Substitutions in an antibody Fv against an Actinopolyspora CdiI protein

The target is a CdiI immunity protein domain-containing protein from Actinopolyspora: MGKWEQFVADCERGYPYDREDYFNDRTFRGSIEDVLNAPVLQDFSEMVVFRTRVEIIDARFRPLLIPDVFPKFGEEEWWLRGLVRYARRKLVSEVWESFGVEIAEVE

The starting Fv, numbered sequentially along each chain: VH: QVQLVQSGAEVKKPGASVKVSCKASGYTFTKFFIHWVRQAPGQGLEWMGYINPSSGGASYHQNFKDRVTMTRDTSISTAYMELSRLRSDDTAVYYCARRATETIGGGQLGIWGQGTTVTVSS VL: DIVMSQSPSSLSASVGDRVTITCKSSQSLSPHEYAPDQLAWYQQKPGKSPKLLIYWADKRESGVPDRFSGSGSGTDFTLTISSLQPEDFATYYCQQGTKGVTFGQGTKLEIK

All structures and outcomes here are computed predictions, and none has been checked by experiment.

Step 1. Heavy-chain G106V with light-chain T98N scores below the starting design, which serves as the reference. Heavy-chain Gly106 lies beside target Trp96 and Gly100 to Glu102, while light-chain Thr98 grazes target Glu97, Phe99 and Gly100. A branched valine may crowd the glycine's site, but the variant cannot be placed reliably on the target.

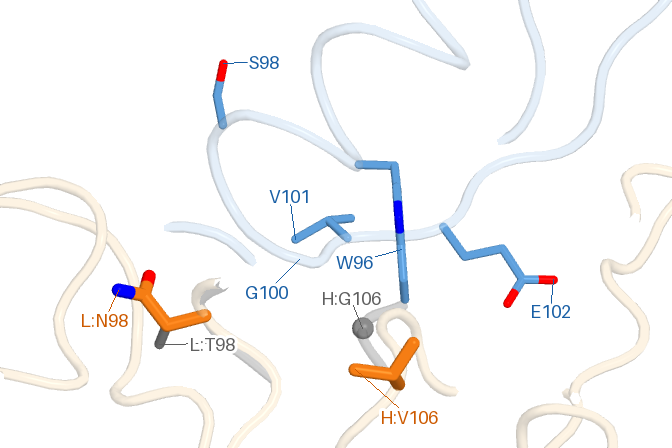
Heavy-chain G106V and light-chain T98N, overlaid on the reference pose near target Trp96 and Gly100 to Glu102, with old side chains gray, new ones orange and target residues blue. Throughout, dashed lines are the polar contacts of just the one model drawn; a bond that most other predictions lack is treated as absent in the text.

Step 2. Heavy-chain K31W and G107Y are predicted to be deleterious. In the reference, Lys31 rests against target Ala104, and Gly107 forms a backbone hydrogen bond with target Gly100. Such a close approach may leave little room for tyrosine, although the new contacts are uncertain and either substitution could be responsible.

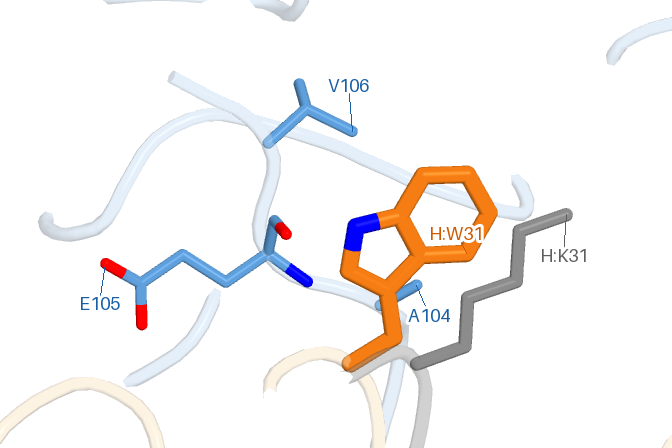
Heavy-chain K31W beside target Ala104, Glu105 and Val106.

Step 3. With heavy-chain G107D and light-chain H32Y, the Fv is predicted to bind more weakly. The pair replaces the glycine bonded to target Gly100 and a histidine lying against target Phe99. No dependable pose emerges, but the result again fits a need for glycine's small size or flexibility in CDR-H3.

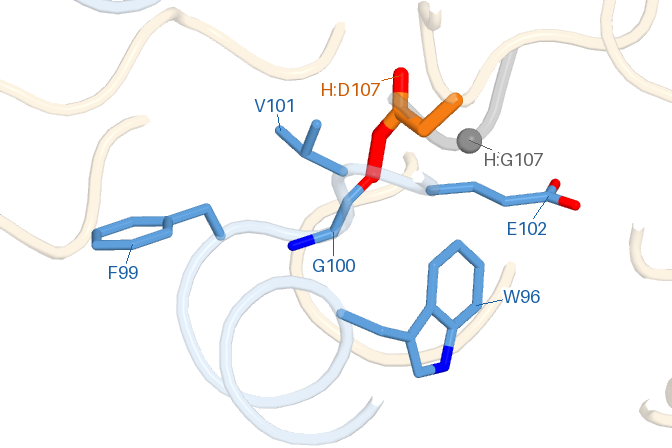
Heavy-chain G107D with target Trp96 and Phe99 to Glu102.

Step 4. Heavy-chain Y50R and G106L are predicted to destabilize the complex. Tyr50 contacts target Trp96, and Gly106 skirts target Gly100 to Glu102. A charge beside the indole or extra bulk in CDR-H3 could be costly, though the variant's geometry is unresolved.

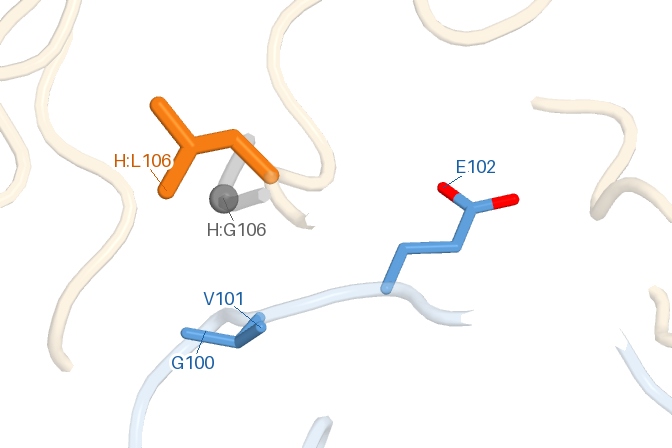
Heavy-chain G106L beside target Gly100, Val101 and Glu102.

Step 5. Heavy-chain S55N with light-chain Y34K scores below the reference. The serine only brushes target Arg89 and Glu105, whereas the tyrosine nestles against target Phe70, Lys72 and Phe73. Lysine gives up the aromatic ring and may repel target Lys72, but there is no reliable pose to confirm this.

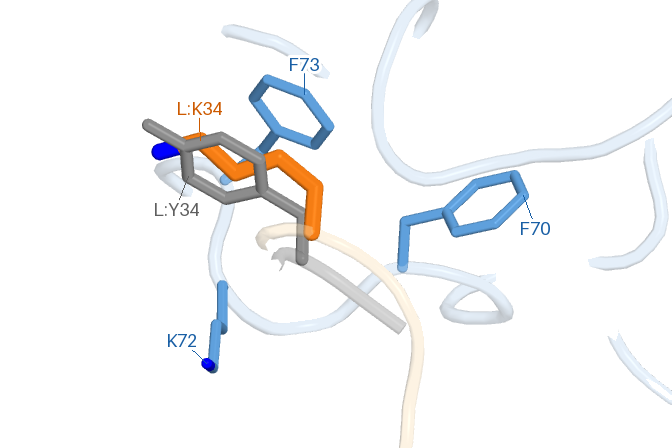
Light-chain Y34K with target Phe70, Lys72 and Phe73.

Step 6. Weaker binding is predicted for heavy-chain G105S with light-chain Y34L. The glycine makes marginal contact with target Ile66, Val101 and Glu102. Leucine is hydrophobic, yet may match target Phe70 and Phe73 less well than tyrosine's flat ring does. The new contacts cannot be assigned.

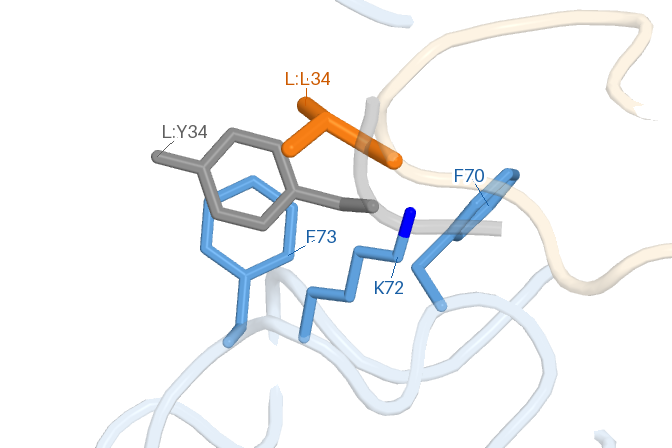
Light-chain Y34L with target Phe70, Lys72 and Phe73.

Step 7. Heavy-chain Y50F and G105L are predicted to be roughly neutral, so the reference stands. Phe50 keeps the contact with target Trp96, suggesting that the hydroxyl is dispensable, and Leu105 only grazes target Ile66. Elsewhere, light-chain Val101 gains contact with target Trp96, while light-chain Glu33 loses its backbone hydrogen bond to target Lys72.

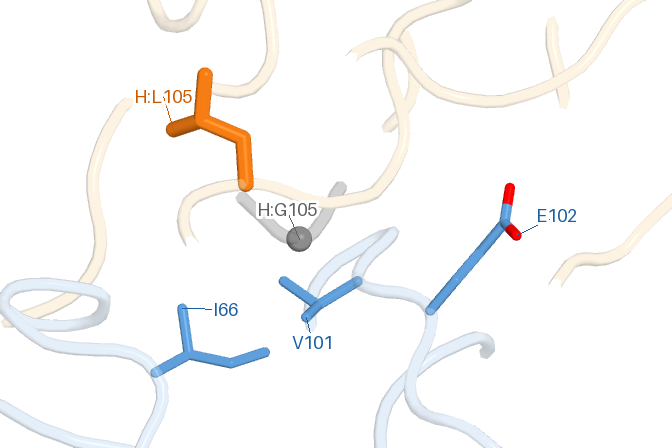
Heavy-chain G105L near target Ile66, Val101 and Glu102.

Step 8. Light-chain P36N and G97S score far above the reference, and both are carried forward. Asn36 keeps the proline's contact with target Pro71, hydrogen-bonds to the backbone of target Asp68 and pairs its own backbone with that of target Val69. Proline has neither a backbone NH nor a polar side chain, so asparagine plausibly suits this exposed loop better. Ser97 remains peripheral, near target Gly100, although its contribution is not isolated. The changes at light-chain Val101 and Glu33 from the neutral step 7 recur, making them unlikely explanations.

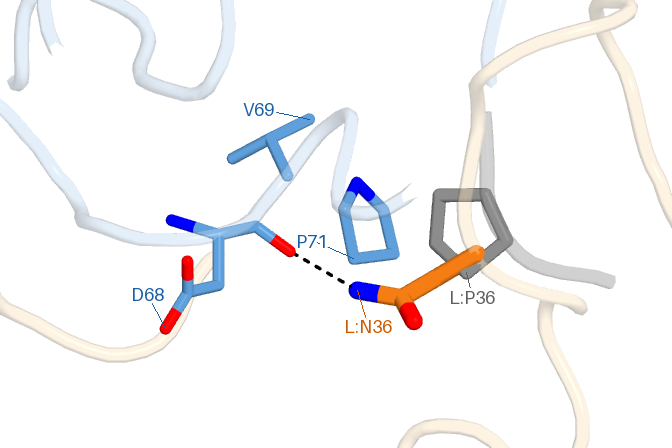
Light-chain P36N with target Asp68, Val69 and Pro71.

Step 9. Heavy-chain R99E and E102D are predicted to be strongly deleterious. In the new reference, heavy-chain Arg99 forms a salt bridge with target Glu102, while heavy-chain Glu102 only skims target Ile66 and Arg85. Reversing the arginine's charge probably turns attraction into repulsion, though the variant has no trustworthy pose.

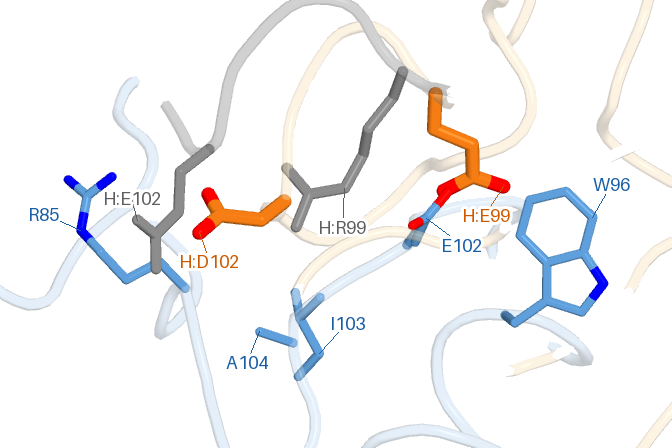
Heavy-chain R99E and E102D, overlaid on the reference pose near target Arg85, Trp96 and Glu102.

Step 10. Heavy-chain S55F with light-chain Y34W is predicted to bind more weakly. The phenylalanine lies against target Arg89, which serine scarcely reached. The tryptophan retains tyrosine's backbone hydrogen bond to target Lys72 and its contact with Phe73, but shifts its other packing from target Lys72 to Phe70. These contacts do not readily explain the loss.

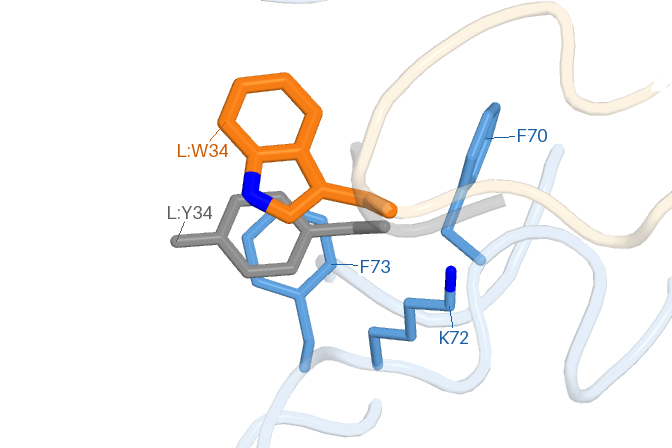
Light-chain Y34W with target Phe70, Lys72 and Phe73.

Step 11. Heavy-chain N52G and T103V are predicted to destabilize the complex. Glycine forfeits the asparagine's hydrogen bond to target Glu105, while valine, like threonine, stays at the fringe of target Ile66, Pro67 and Arg85. The missing bond is a plausible cause, though light-chain Trp56 also loses contact with target Asp68.

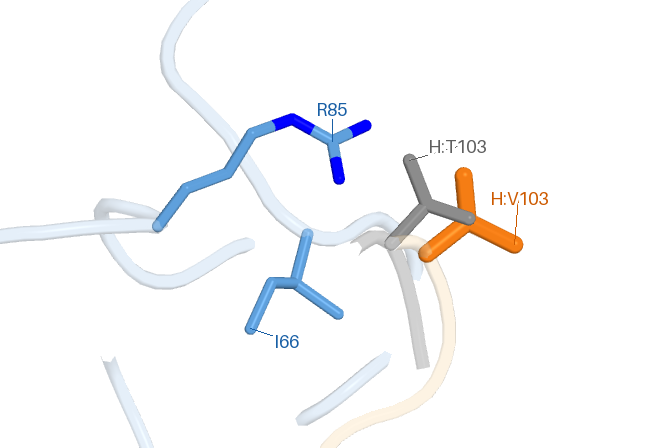
Heavy-chain T103V near target Ile66 and Arg85.

Step 12. Heavy-chain F33H with light-chain S30H scores far below the reference. Heavy-chain His33 preserves the packing and backbone hydrogen bond with target Glu102 but loses the phenylalanine's contacts with target Val92 and Trp96. A smaller, polar ring probably serves this hydrophobic patch poorly. Light-chain His30 gains a hydrogen bond to target Lys72, evidently too little to compensate, and light-chain Trp56 again parts from target Asp68.

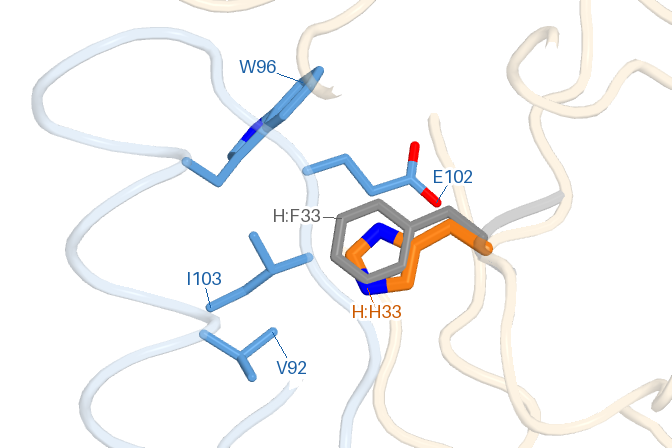
Heavy-chain F33H with target Val92, Trp96, Glu102 and Ile103.

Step 13. Heavy-chain Y50V with light-chain V101I is predicted to be beneficial and becomes the reference. Heavy-chain Val50 still meets target Trp96, whereas light-chain Ile101 gives up steady contact with it. Heavy-chain Ser55 settles against target Arg89, and light-chain Trp56 leaves target Val69. A smaller residue at heavy-chain position 50 may let CDR-H2 sit better, but the contacts give no clear explanation.

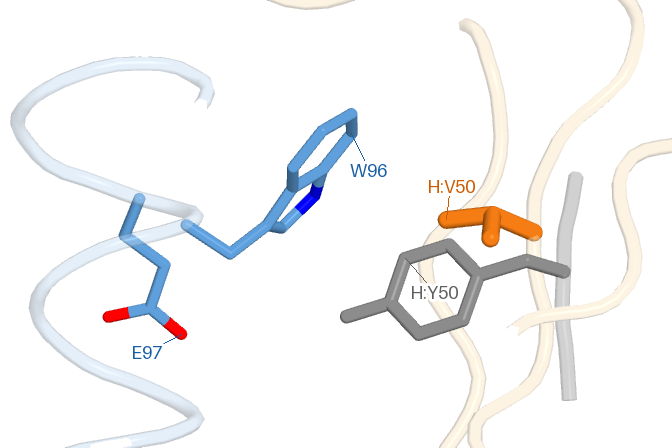
Heavy-chain Y50V beside target Trp96 and Glu97.

Step 14. Much weaker binding is predicted for heavy-chain E102K with light-chain Y34E. The lysine loses the glutamate's marginal contacts with target Ile66 and Arg85, and may be repelled by that arginine. Light-chain Glu34 keeps the tyrosine's contacts with target Lys72 and Phe73, while light-chain Glu33 and Trp56 regain theirs with target Lys72 and Val69, respectively. Contacts alone therefore do not explain so large a loss, but desolvating a carboxylate against target Phe73 may contribute.

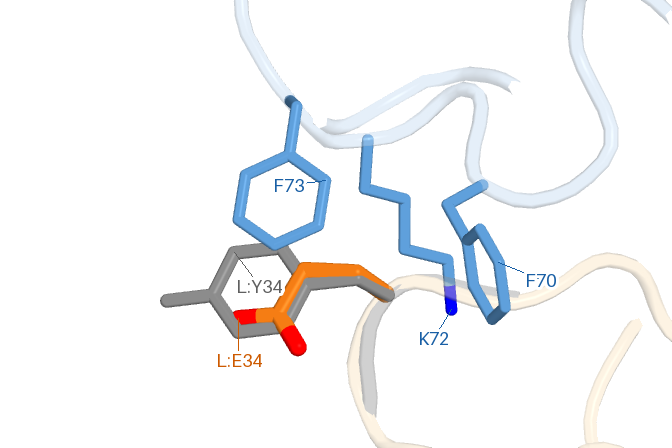
Light-chain Y34E with target Phe70, Lys72 and Phe73.

Step 15. Heavy-chain K31R and light-chain Q38F are predicted to stabilize the complex, and both are kept. Arginine rests on target Ala104 as lysine did. Phenylalanine presses against target Phe99 and Val101, which glutamine only brushed, and plausibly covers this nonpolar surface better. Heavy-chain Gly107 regains its backbone bond to target Gly100. Light-chain Trp56 and Lys59 pick up target Val69 and Asp68, respectively, while light-chain His32 loses contact with target Phe70.

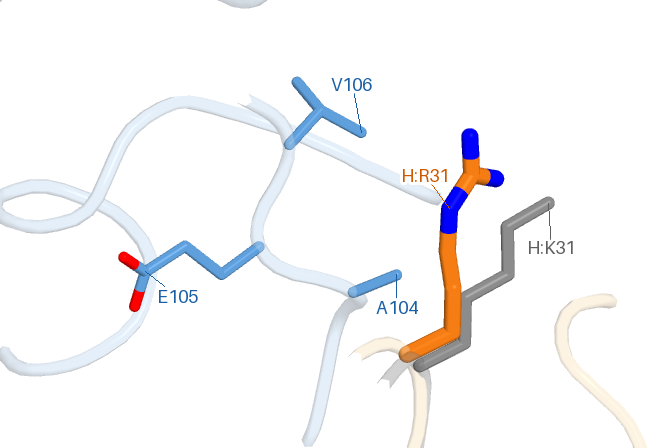
Heavy-chain K31R beside target Ala104, Glu105 and Val106.

Step 16. Heavy-chain R99K with light-chain F38Q scores below the reference and is set aside. Lysine still touches target Glu102, but hydrogen-bonds to its backbone in place of the arginine's salt bridge. Glutamine surrenders the packing against target Phe99 and Val101. Hydrogen bonds from heavy-chain Ser54 to target Glu105 and from heavy-chain Gly107 to target Gly100 also disappear. New contacts, including a hydrogen bond from heavy-chain His35 to target Glu102, apparently fail to compensate. Either substitution could account for the decline.

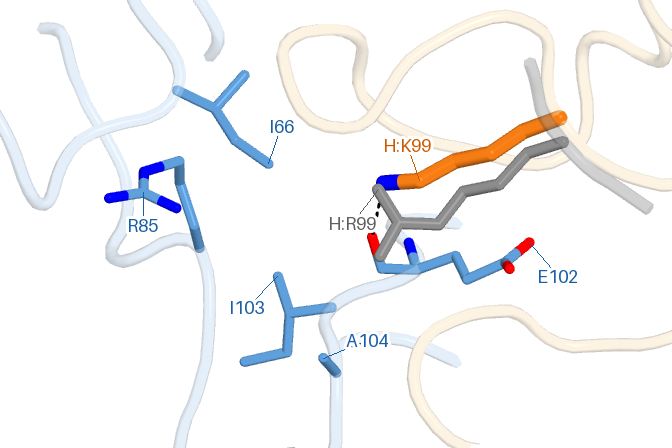
Heavy-chain R99K with target Ile66, Arg85 and Glu102 to Ala104.

The best design comes from step 15 and scores far above the start, with a confidently predicted interface. It carries heavy-chain K31R and Y50V and light-chain P36N, Q38F, G97S and V101I.

Its sequence is: VH: QVQLVQSGAEVKKPGASVKVSCKASGYTFTRFFIHWVRQAPGQGLEWMGVINPSSGGASYHQNFKDRVTMTRDTSISTAYMELSRLRSDDTAVYYCARRATETIGGGQLGIWGQGTTVTVSS VL: DIVMSQSPSSLSASVGDRVTITCKSSQSLSPHEYANDFLAWYQQKPGKSPKLLIYWADKRESGVPDRFSGSGSGTDFTLTISSLQPEDFATYYCQQSTKGITFGQGTKLEIK

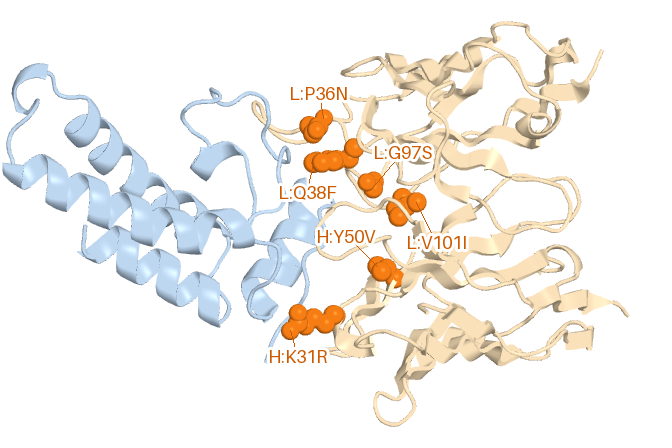
The whole final complex, with the target pale blue, the binder pale orange and side chains that differ from the start as orange spheres.

Because substitutions come in pairs, the preferences of individual positions remain inferences. On the heavy chain, the predictions favor a nonpolar aromatic ring at 33 against target Val92 and Trp96, arginine at 99 to pair with target Glu102, and a hydrogen-bond donor at 52 for target Glu105. Valine suffices at 50, and glutamate at 102 complements target Arg85, forming a salt bridge in the final model. On the light chain, they favor asparagine at 36 to bond with the backbone of target Asp68 and Val69, phenylalanine at 38 over target Phe99 and Val101, and tyrosine at 34 beside target Lys72 and Phe73.

The predictions disfavor adding side chains to heavy-chain Gly106 or Gly107, reversing the charge at heavy-chain 99 or 102, and placing polar residues at heavy-chain 33 or light-chain 38. They also argue against replacing light-chain Tyr34, even with another hydrophobic residue.